# Fitting a nanobody to the RNA-binding protein EIZ39_09855

The most distinctive residue at this site is the glutamate that ends the target chain, an acidic partner for hydrogen bond donors. The target is EIZ39_09855, an RNA-binding protein from Bacillota (possibly just one domain of it), and the binder is a 126-residue nanobody. All structures and binding outcomes here are computed, not measured.

Target sequence: MSYEKVKQATQLTIGMKQTLKAVEQGMVKEVFVAKDADPKVTGKIALLCKEKNIPVEIVDSMKQLGKACGIEVGAATAAILIHE

Starting nanobody: DVQLVESGGGLVQAGGSLRLSCAASGFTFSSYSIYWGRQAPGKGREWVSGISSSGSFIAYASSVKGRFTISRDNAKNTLYLQMNNLKPEDTALYYCVKAKRNIIPNEGYLSPNWYWGQGTQVTVSS

A model of the two together, with the target as the first chain:
Amino acid sequence: MSYEKVKQATQLTIGMKQTLKAVEQGMVKEVFVAKDADPKVTGKIALLCKEKNIPVEIVDSMKQLGKACGIEVGAATAAILIHE
Amino acid sequence: DVQLVESGGGLVQAGGSLRLSCAASGFTFSSYSIYWGRQAPGKGREWVSGISSSGSFIAYASSVKGRFTISRDNAKNTLYLQMNNLKPEDTALYYCVKAKRNIIPNEGYLSPNWYWGQGTQVTVSS
């Protein structure tokens, strides 16, 4: 479902710091936020995406999002980038 | 098959400089972020630096920031690491690393299950 978009993406950011940087630079197509992530951590990204009209999708868990990104740790956020 | 071949290591005195190279083949080099990792004797593998496909995102470990410079030449399928002001604690086997996905450099994470070269030895004497 939503994880398939992440699995098929050609270029990603993972984690809050790099995702915020990419959103601010206008390089993001879509952001994914894990349901079980701390809202204090993820709320800043969600707000910025709303201001910039970037789609945000809520996904089941940090564990599943990390797996979809191809890493062995959980991810609170990830973003699919517009082409470099 | 993905191949990553590091070169440029050697023995150097503290304060000296070395430039490492990594020749890449078996994938579209210009489409991927690439990383440098290292492993000191008796220690785990450590993330050193990473560079995005176009070079627009670059990250460094705090221990090397200001001393090391990562770069790439996509026309030559080559990754570089310029190492200046070398310290004995920089002594390690240095690896070129490619993730299975194209991930913008994310400080501190390298998977042992990604693609790693054979490494090039850097030894910094006191």
């Amino acid at each position: 479902m939503s994880y398939e978009k992440v699995k098929q993406a050609t270029q990603l950011t993972i984690g809050m710091k790099q995702t915020l940087k990419a959103v601010e630079q206008g390089m993001v197509k879509e952001v994914f936020v894990a349901k079980d992530a701390d809202p204090k951590v993820t709320g800043k990204i969600a707000l910025l995406c709303k201001e910039k009209n970037i789609p945000v999708e809520i996904v089941d868990s940090m564990k599943q999002l990390g797996k979809a990104c191809g890493i062995e740790v959980g991810a609170a956020t990830a973003a699919i980038l517009i082409h470099e | 098959d993905v191949q990553l071949v590091e070169s440029g290591g050697g023995l150097v005195q503290a304060g000296g400089s070395l430039r490492l190279s990594c020749a890449a083949s078996g994938f579209t080099f210009s489409s991927y972020s690439i990383y440098w990792g290292r492993q000191a004797p008796g220690k785990g593998r450590e993330w050193v630096s990473g560079i995005s496909s176009s070079g627009s995102f670059i990250a460094y470990a705090s221990s090397v920031k200001g001393r090391f410079t990562i770069s790439r030449d996509n026309a030559k399928n080559t990754l570089y690491l310029q190492m200046n002001n070398l310290k004995p604690e920089d002594t390690a086997l240095y690896y070129c690393v490619k993730a299975k996905r194209n991930i913008i450099p994310n400080e501190g994470y390298l998977s042992p299950n990604w693609y790693w070269g054979q490494g090039t030895q850097v030894t910094v004497s006191s």

Numbering runs sequentially along each chain, with no antibody scheme. Every change is made in the binder, on the current lead. At first that is the starting design, which has no reliable pose on the target.

## 1. F57->R

F57 sits in CDR2, with no contacts that can be assigned. Here F57->R lowers predicted binding. The variant has no dependable pose either, so contacts cannot explain the cost of trading a ring for a positive charge. The starting design stays.

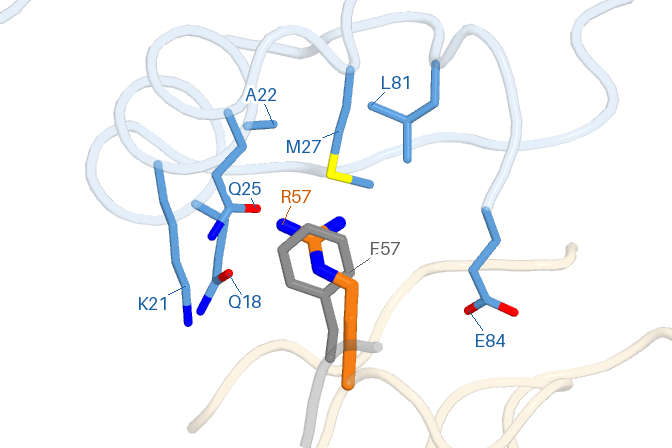
F57->R near target Q18, K21, M27 and E84, with the old side chain gray, the new one orange and target residues blue. Only one of the repeated predictions is pictured each time, with dashes for its possible hydrogen bonds; the description keeps to bonds found in a majority of the models.

## 2. S56->Y + I103->L

S56 in CDR2 and I103 in CDR3 likewise have no known partners. So, this variant versus the current lead: it is predicted to bind far tighter, and it becomes the lead.

A defined pose appears. Y56 hydrogen bonds to target Q25 and lies against Q25, M27 and the terminal E84. L103 rests on L12 and I14 of a target strand. The ring probably adds useful surface, and leucine may fit the strand better than β-branched isoleucine, but the credit cannot be divided.

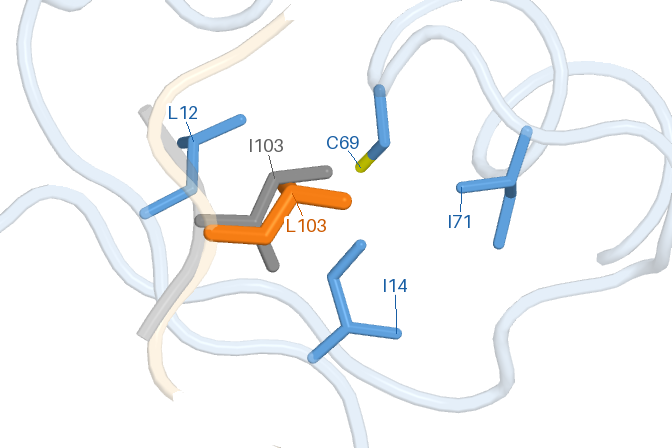
I103->L beside target L12, I14, C69 and I71.

## 3. P105->E + N113->R

In CDR3, the backbone of P105 hydrogen bonds to target Q18, and N113 bonds to target E72. After P105->E + N113->R, the modeled binder holds on far more loosely than the current lead.

E105 only grazes target I14 and Q18, and R113 hardly meets E72 despite their opposite charges. Losing the asparagine's bond and placing an acid near hydrophobic I14 may both hurt.

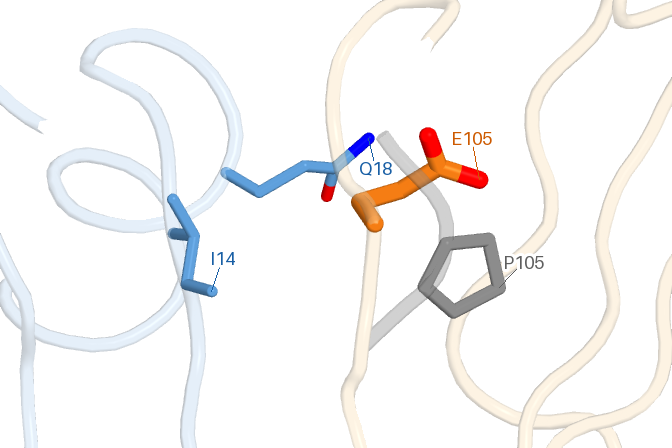
P105->E beside target I14 and Q18.

## 4. S53->A + S54->E + R101->F

Both CDR2 serines hydrogen bond to target E84 through backbone and side chain. In CDR3, R101 bonds to the target backbone at V6, K7, A9 and A68. For the binder carrying these changes, predicted association is strongly disfavored relative to the current lead.

No reliable pose remains. Phenylalanine cannot donate arginine's hydrogen bonds, and E54 could repel target E84, so there are several plausible causes.

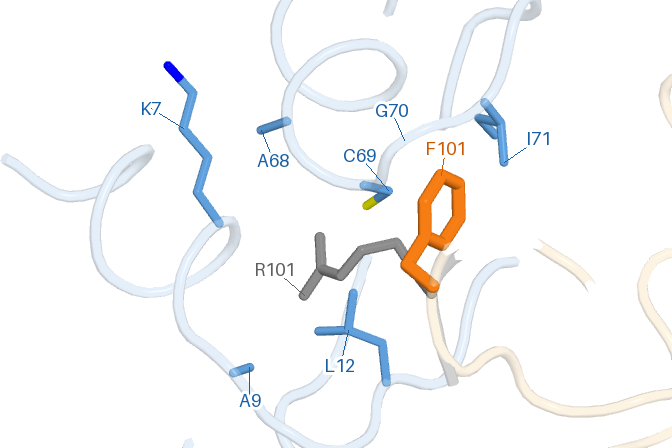
R101->F, with the variant laid onto the earlier pose, near target K7, A9, L12 and A68.

## 5. S54->D + F57->V

S54 bonds to target E84, while F57 covers target K21, A22, M27 and E84. The modeling suggests that this pair greatly loosens binding versus the current lead.

The variant cannot be placed with confidence. Aspartate may repel target E84, and valine is probably too small to replace the ring.

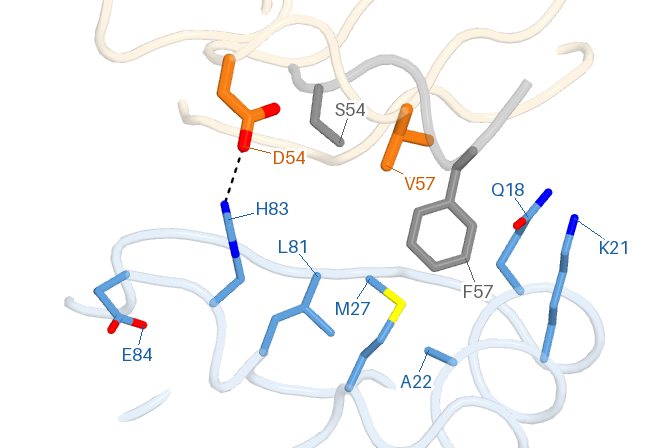
S54->D + F57->V near target K21, A22, M27 and E84.

## 6. N102->D

N102 in CDR3 leans on target Q11 and pairs backbone to backbone with target L12. Here N102->D lowers predicted binding.

D102 keeps both contacts and adds a hydrogen bond to Q11. Elsewhere, binder R101 gains contact with target L12, and F57 leaves target E84. These shifts do not clearly explain the drop.

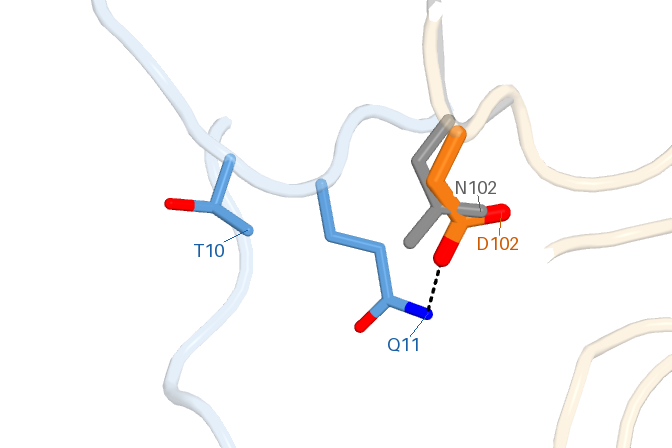
N102->D beside target T10 and Q11.

## 7. F57->Y + I104->S + Y109->H

F57 covers the target patch around A22 and M27. In CDR3, I104 pairs with the backbone of target L12 and touches Q11, L12, T13, Q18 and L81, while Y109 lies on target I71 and V73 and bonds to E72. So, this variant versus the current lead: it is predicted to bind far more weakly.

The pose becomes uncertain. Shrinking the well-surrounded I104 to a serine is a likely contributor, although no change is isolated.

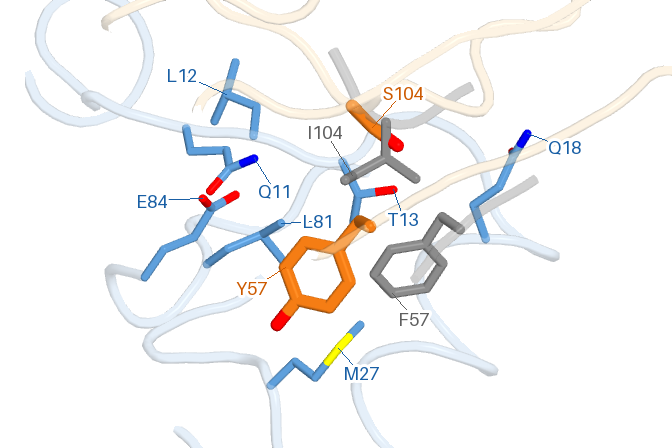
F57->Y + I104->S near target L12, T13, Q18, M27 and L81.

## 8. N106->F

N106 in CDR3 hydrogen bonds to the backbone of target I14. After N106->F, the binder is expected to hold on more tightly than the current lead, and the change is carried forward.

F106 packs against I14 instead. Covering this hydrophobic side chain may be worth more than a polar bond that competes with water.

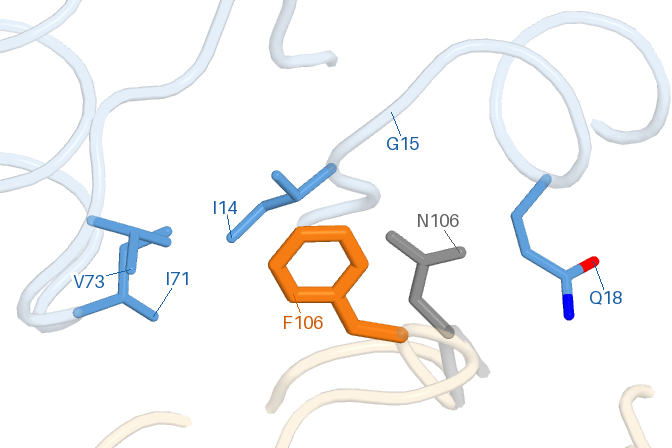
N106->F near target I14, Q18, I71 and V73.

## 9. F57->W + P105->V

F57 touches target K21, A22, M27 and E84, and the P105 backbone bonds to target Q18. For the binder carrying both changes, computed association is strongly disfavored relative to the current lead.

W57 keeps all those partners but E84. V105 gives up the Q18 bond and contacts target I14, while binder F106 shifts from I14 to Q18. Tryptophan may be too bulky, or valine may displace the neighboring ring without making up for it.

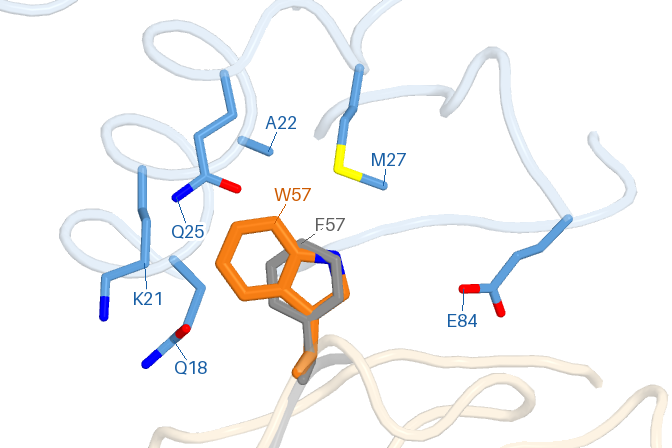
F57->W near target K21, A22, M27 and E84.

## 10. L103->F

L103 rests on target L12 and I14. The modeled complex suggests that L103->F loosens binding versus the current lead.

F103 keeps both partners and also reaches target C69 and I71, while binder I104 loses its packing against L12. The extra contact brings no benefit, perhaps because the rigid ring crowds a space that suits leucine.

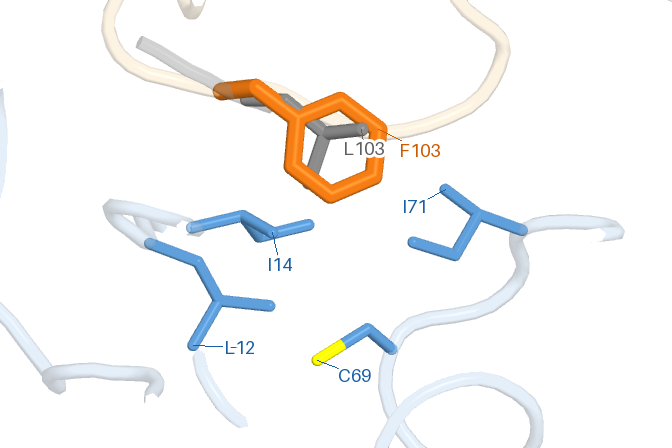
L103->F among target L12, I14, C69 and I71.

## 11. G55->I

G55 in CDR2 only brushes target E84. Here G55->I sharply lowers predicted binding.

I55 finds no lasting partner, and binder S53 and S54 lose their backbone bonds to E84. Glycine allows backbone angles that isoleucine resists, so it probably lets this loop curl around the glutamate. A residue can matter while making almost no contact.

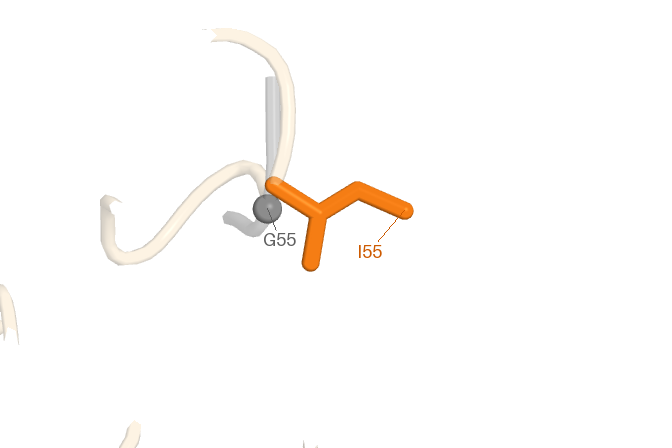
G55->I, with no target residue close enough to be drawn.

## 12. L103->Y + Y109->F

L103 contacts target L12 and I14. Y109 lies on target I71 and V73 and bonds to the backbone and side chain of E72. So, this variant versus the current lead: its computed binding is far weaker.

Y103 keeps leucine's partners, reaches target I71 and bonds to the backbone of C69 and G70. F109, however, only skims target I71 and E72. The missing hydroxyl may have anchored that ring, and bulk at binder position 103 may add to the cost.

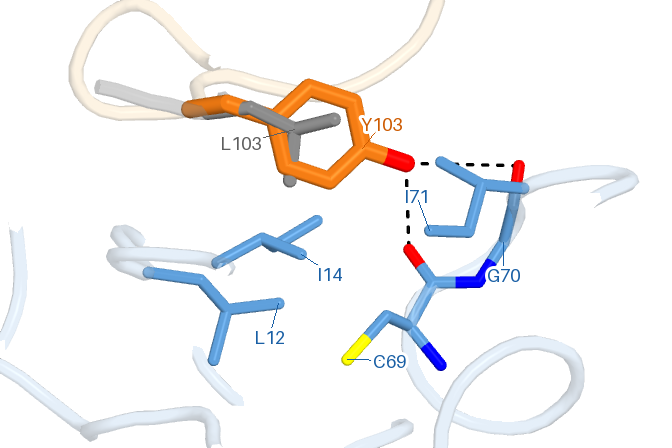
L103->Y among target L12, I14, C69, G70 and I71.

## 13. L103->S

Serine replaces the leucine resting on target L12 and I14. After L103->S, the binder is predicted to hold on far more loosely than the current lead.

No trustworthy pose emerges. A small polar side chain presumably leaves those hydrophobic target residues uncovered.

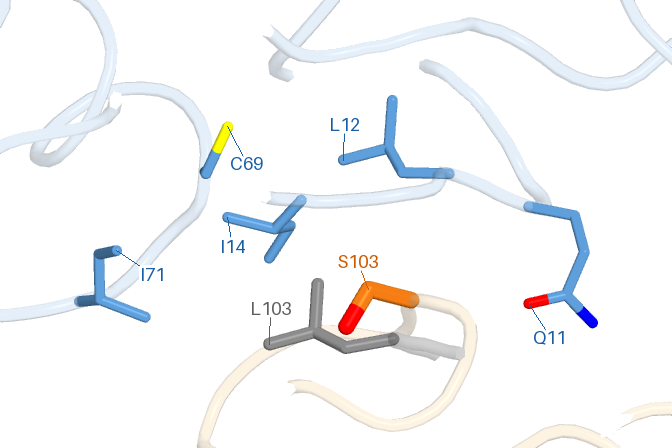
L103->S near target L12, I14, C69 and I71.

## 14. S53->K + N102->D + P105->F

S53 bonds to target E84, N102 contacts target Q11 and L12, and the P105 backbone bonds to target Q18. For the binder carrying these changes, predicted association is strongly favored over the current lead, and all three are carried forward.

K53 keeps the backbone bond to E84 and lays a positive side chain against it. D102 adds a bond to Q11. F105 spans target I14, I71 and V73, while binder F106 leaves I14. In CDR2, Y56 gains packing and a backbone bond with target K21, and F57 reaches target Q18.

Since N102->D alone hurts predicted binding, the gain probably comes from the lysine's charge, the ring bridging the target's strand and loop, or the combination.

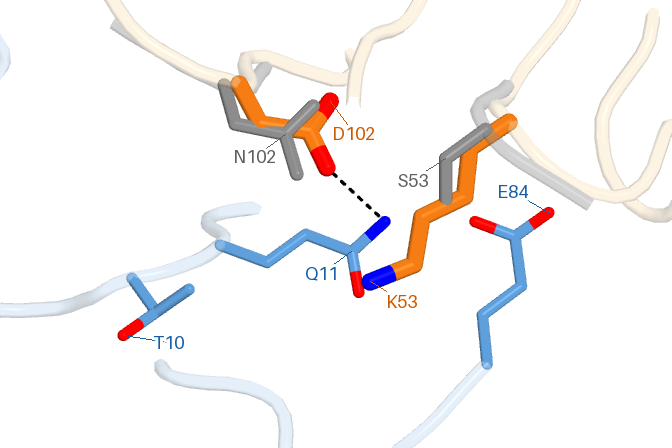
S53->K + N102->D with target T10, Q11 and E84.

## 15. Y56->R + Y109->I

Y56 touches target K21, Q25, M27 and E84, and Y109 engages target I71, E72 and V73. The modeled complex suggests that this pair loosens binding versus the current lead.

R56 keeps the backbone bond to K21 and contact with M27 and E84, but loses Q25. I109 retains only V73. Binder K65 also comes near the like-charged target K17. Neither replacement seems to match tyrosine's mix of flat surface and hydrogen bonding.

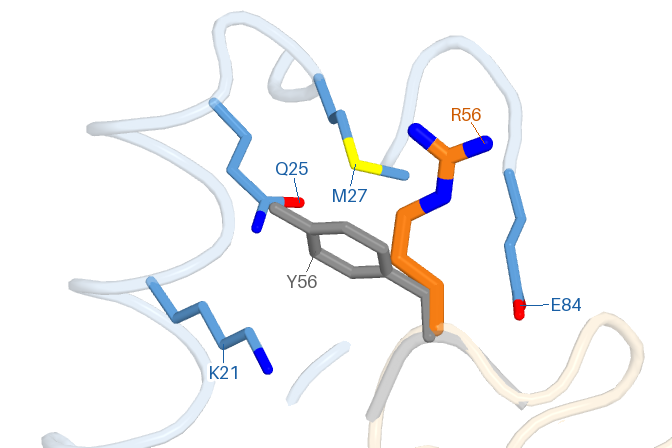
Y56->R near target K21, Q25, M27 and E84.

## 16. K53->G + Y56->S + R101->K

K53 holds target E84, and Y56 covers the patch around target Q25. R101 now bonds to the target backbone at V6, A9, A68 and C69. Here the three changes greatly lower predicted binding.

G53 and S56 make no consistent contact. K101 bonds to the target backbone at V6, K7 and A9, but not at A68 or C69. Lysine may bridge the two helices less well than arginine's broad tip, though the stripped CDR2 could equally explain the loss.

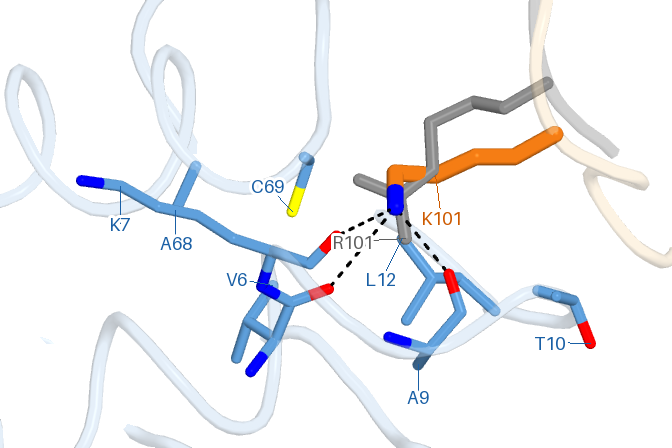
R101->K near target V6, K7, A9, A68 and C69.

## 17. L103->A

L103 still sits on target L12 and I14. So, the L103->A variant versus the current lead: it is predicted to bind far more weakly.

The pose shifts. A103 touches target T10 and pairs with the L12 backbone, while binder K53 loses its backbone bond to target E84 and Y56 leaves target K21. Leucine's bulk apparently helps hold the whole interface in register.

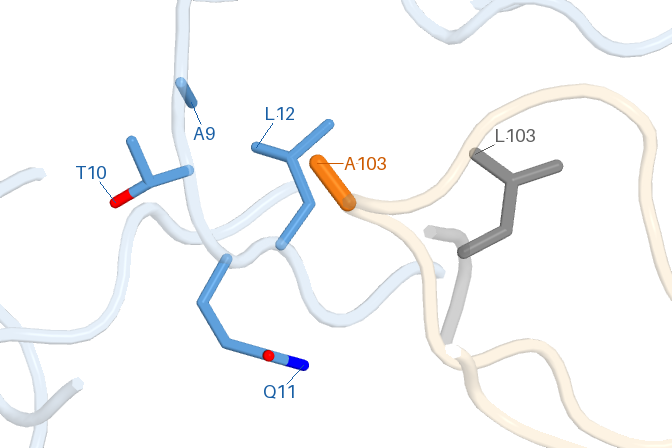
L103->A, with the old binder laid onto the new pose, near target A9, T10, Q11 and L12.

## 18. Y56->A + L103->V + F106->Y

Y56 contacts target K21, Q25, M27 and E84, L103 covers target L12 and I14, and F106 now rests on target Q18. After these changes, the binder is expected to hold on far more loosely than the current lead.

No reliable pose is found. Shortening the side chains at binder positions 56 and 103 probably weakens both loops' grip, while the effect of Y106 cannot be separated.

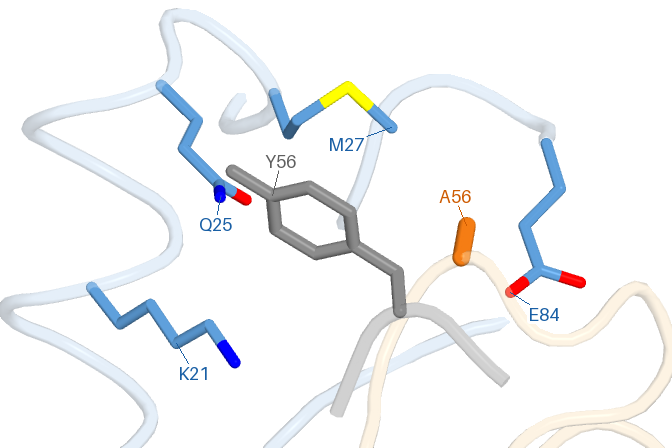
Y56->A near target K21, Q25, M27 and E84.

## The resulting design

The best design is variant 14, which differs from the start by S53->K + S56->Y + N102->D + I103->L + P105->F + N106->F. It is predicted to bind far better than the start, with a confidently modeled interface.

Final sequence: DVQLVESGGGLVQAGGSLRLSCAASGFTFSSYSIYWGRQAPGKGREWVSGISKSGYFIAYASSVKGRFTISRDNAKNTLYLQMNNLKPEDTALYYCVKAKRDLIFFEGYLSPNWYWGQGTQVTVSS

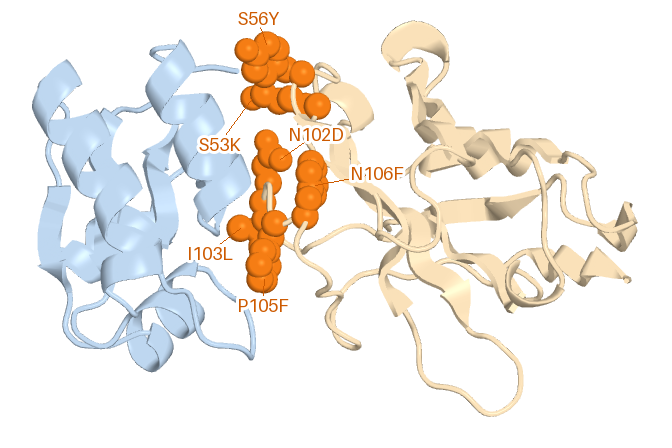
The whole final complex, with the target pale blue, the binder pale orange and side chains that differ from the start as orange spheres.

## What this target wants from a binder

The predictions favor a CDR3 that pairs its backbone with the target strand at L12 and I14, through binder positions 102 and 104, and covers the nearby hydrophobic surface. Leucine at 103 is the clearest preference: phenylalanine does worse, and alanine or serine far worse. The favored loop also has isoleucine at 104 and phenylalanines at 105 and 106. Around this core, R101 donates hydrogen bonds to the target backbone, and Y109, S111 and N113 bond to target E72.

In CDR2, the predictions favor S52, K53 and S54 gathered around target E84, with glycine at 55 probably shaping the turn. Tyrosine at 56 and phenylalanine at 57 cover the target surface around K21, A22, Q25 and M27.

The predictions argue against bulk at binder position 55 and against resizing 103. Less firmly, because these changes come in combinations, they disfavor acids at 54 or 105, small residues at 56, 57 or 104, and replacing R101 or Y109.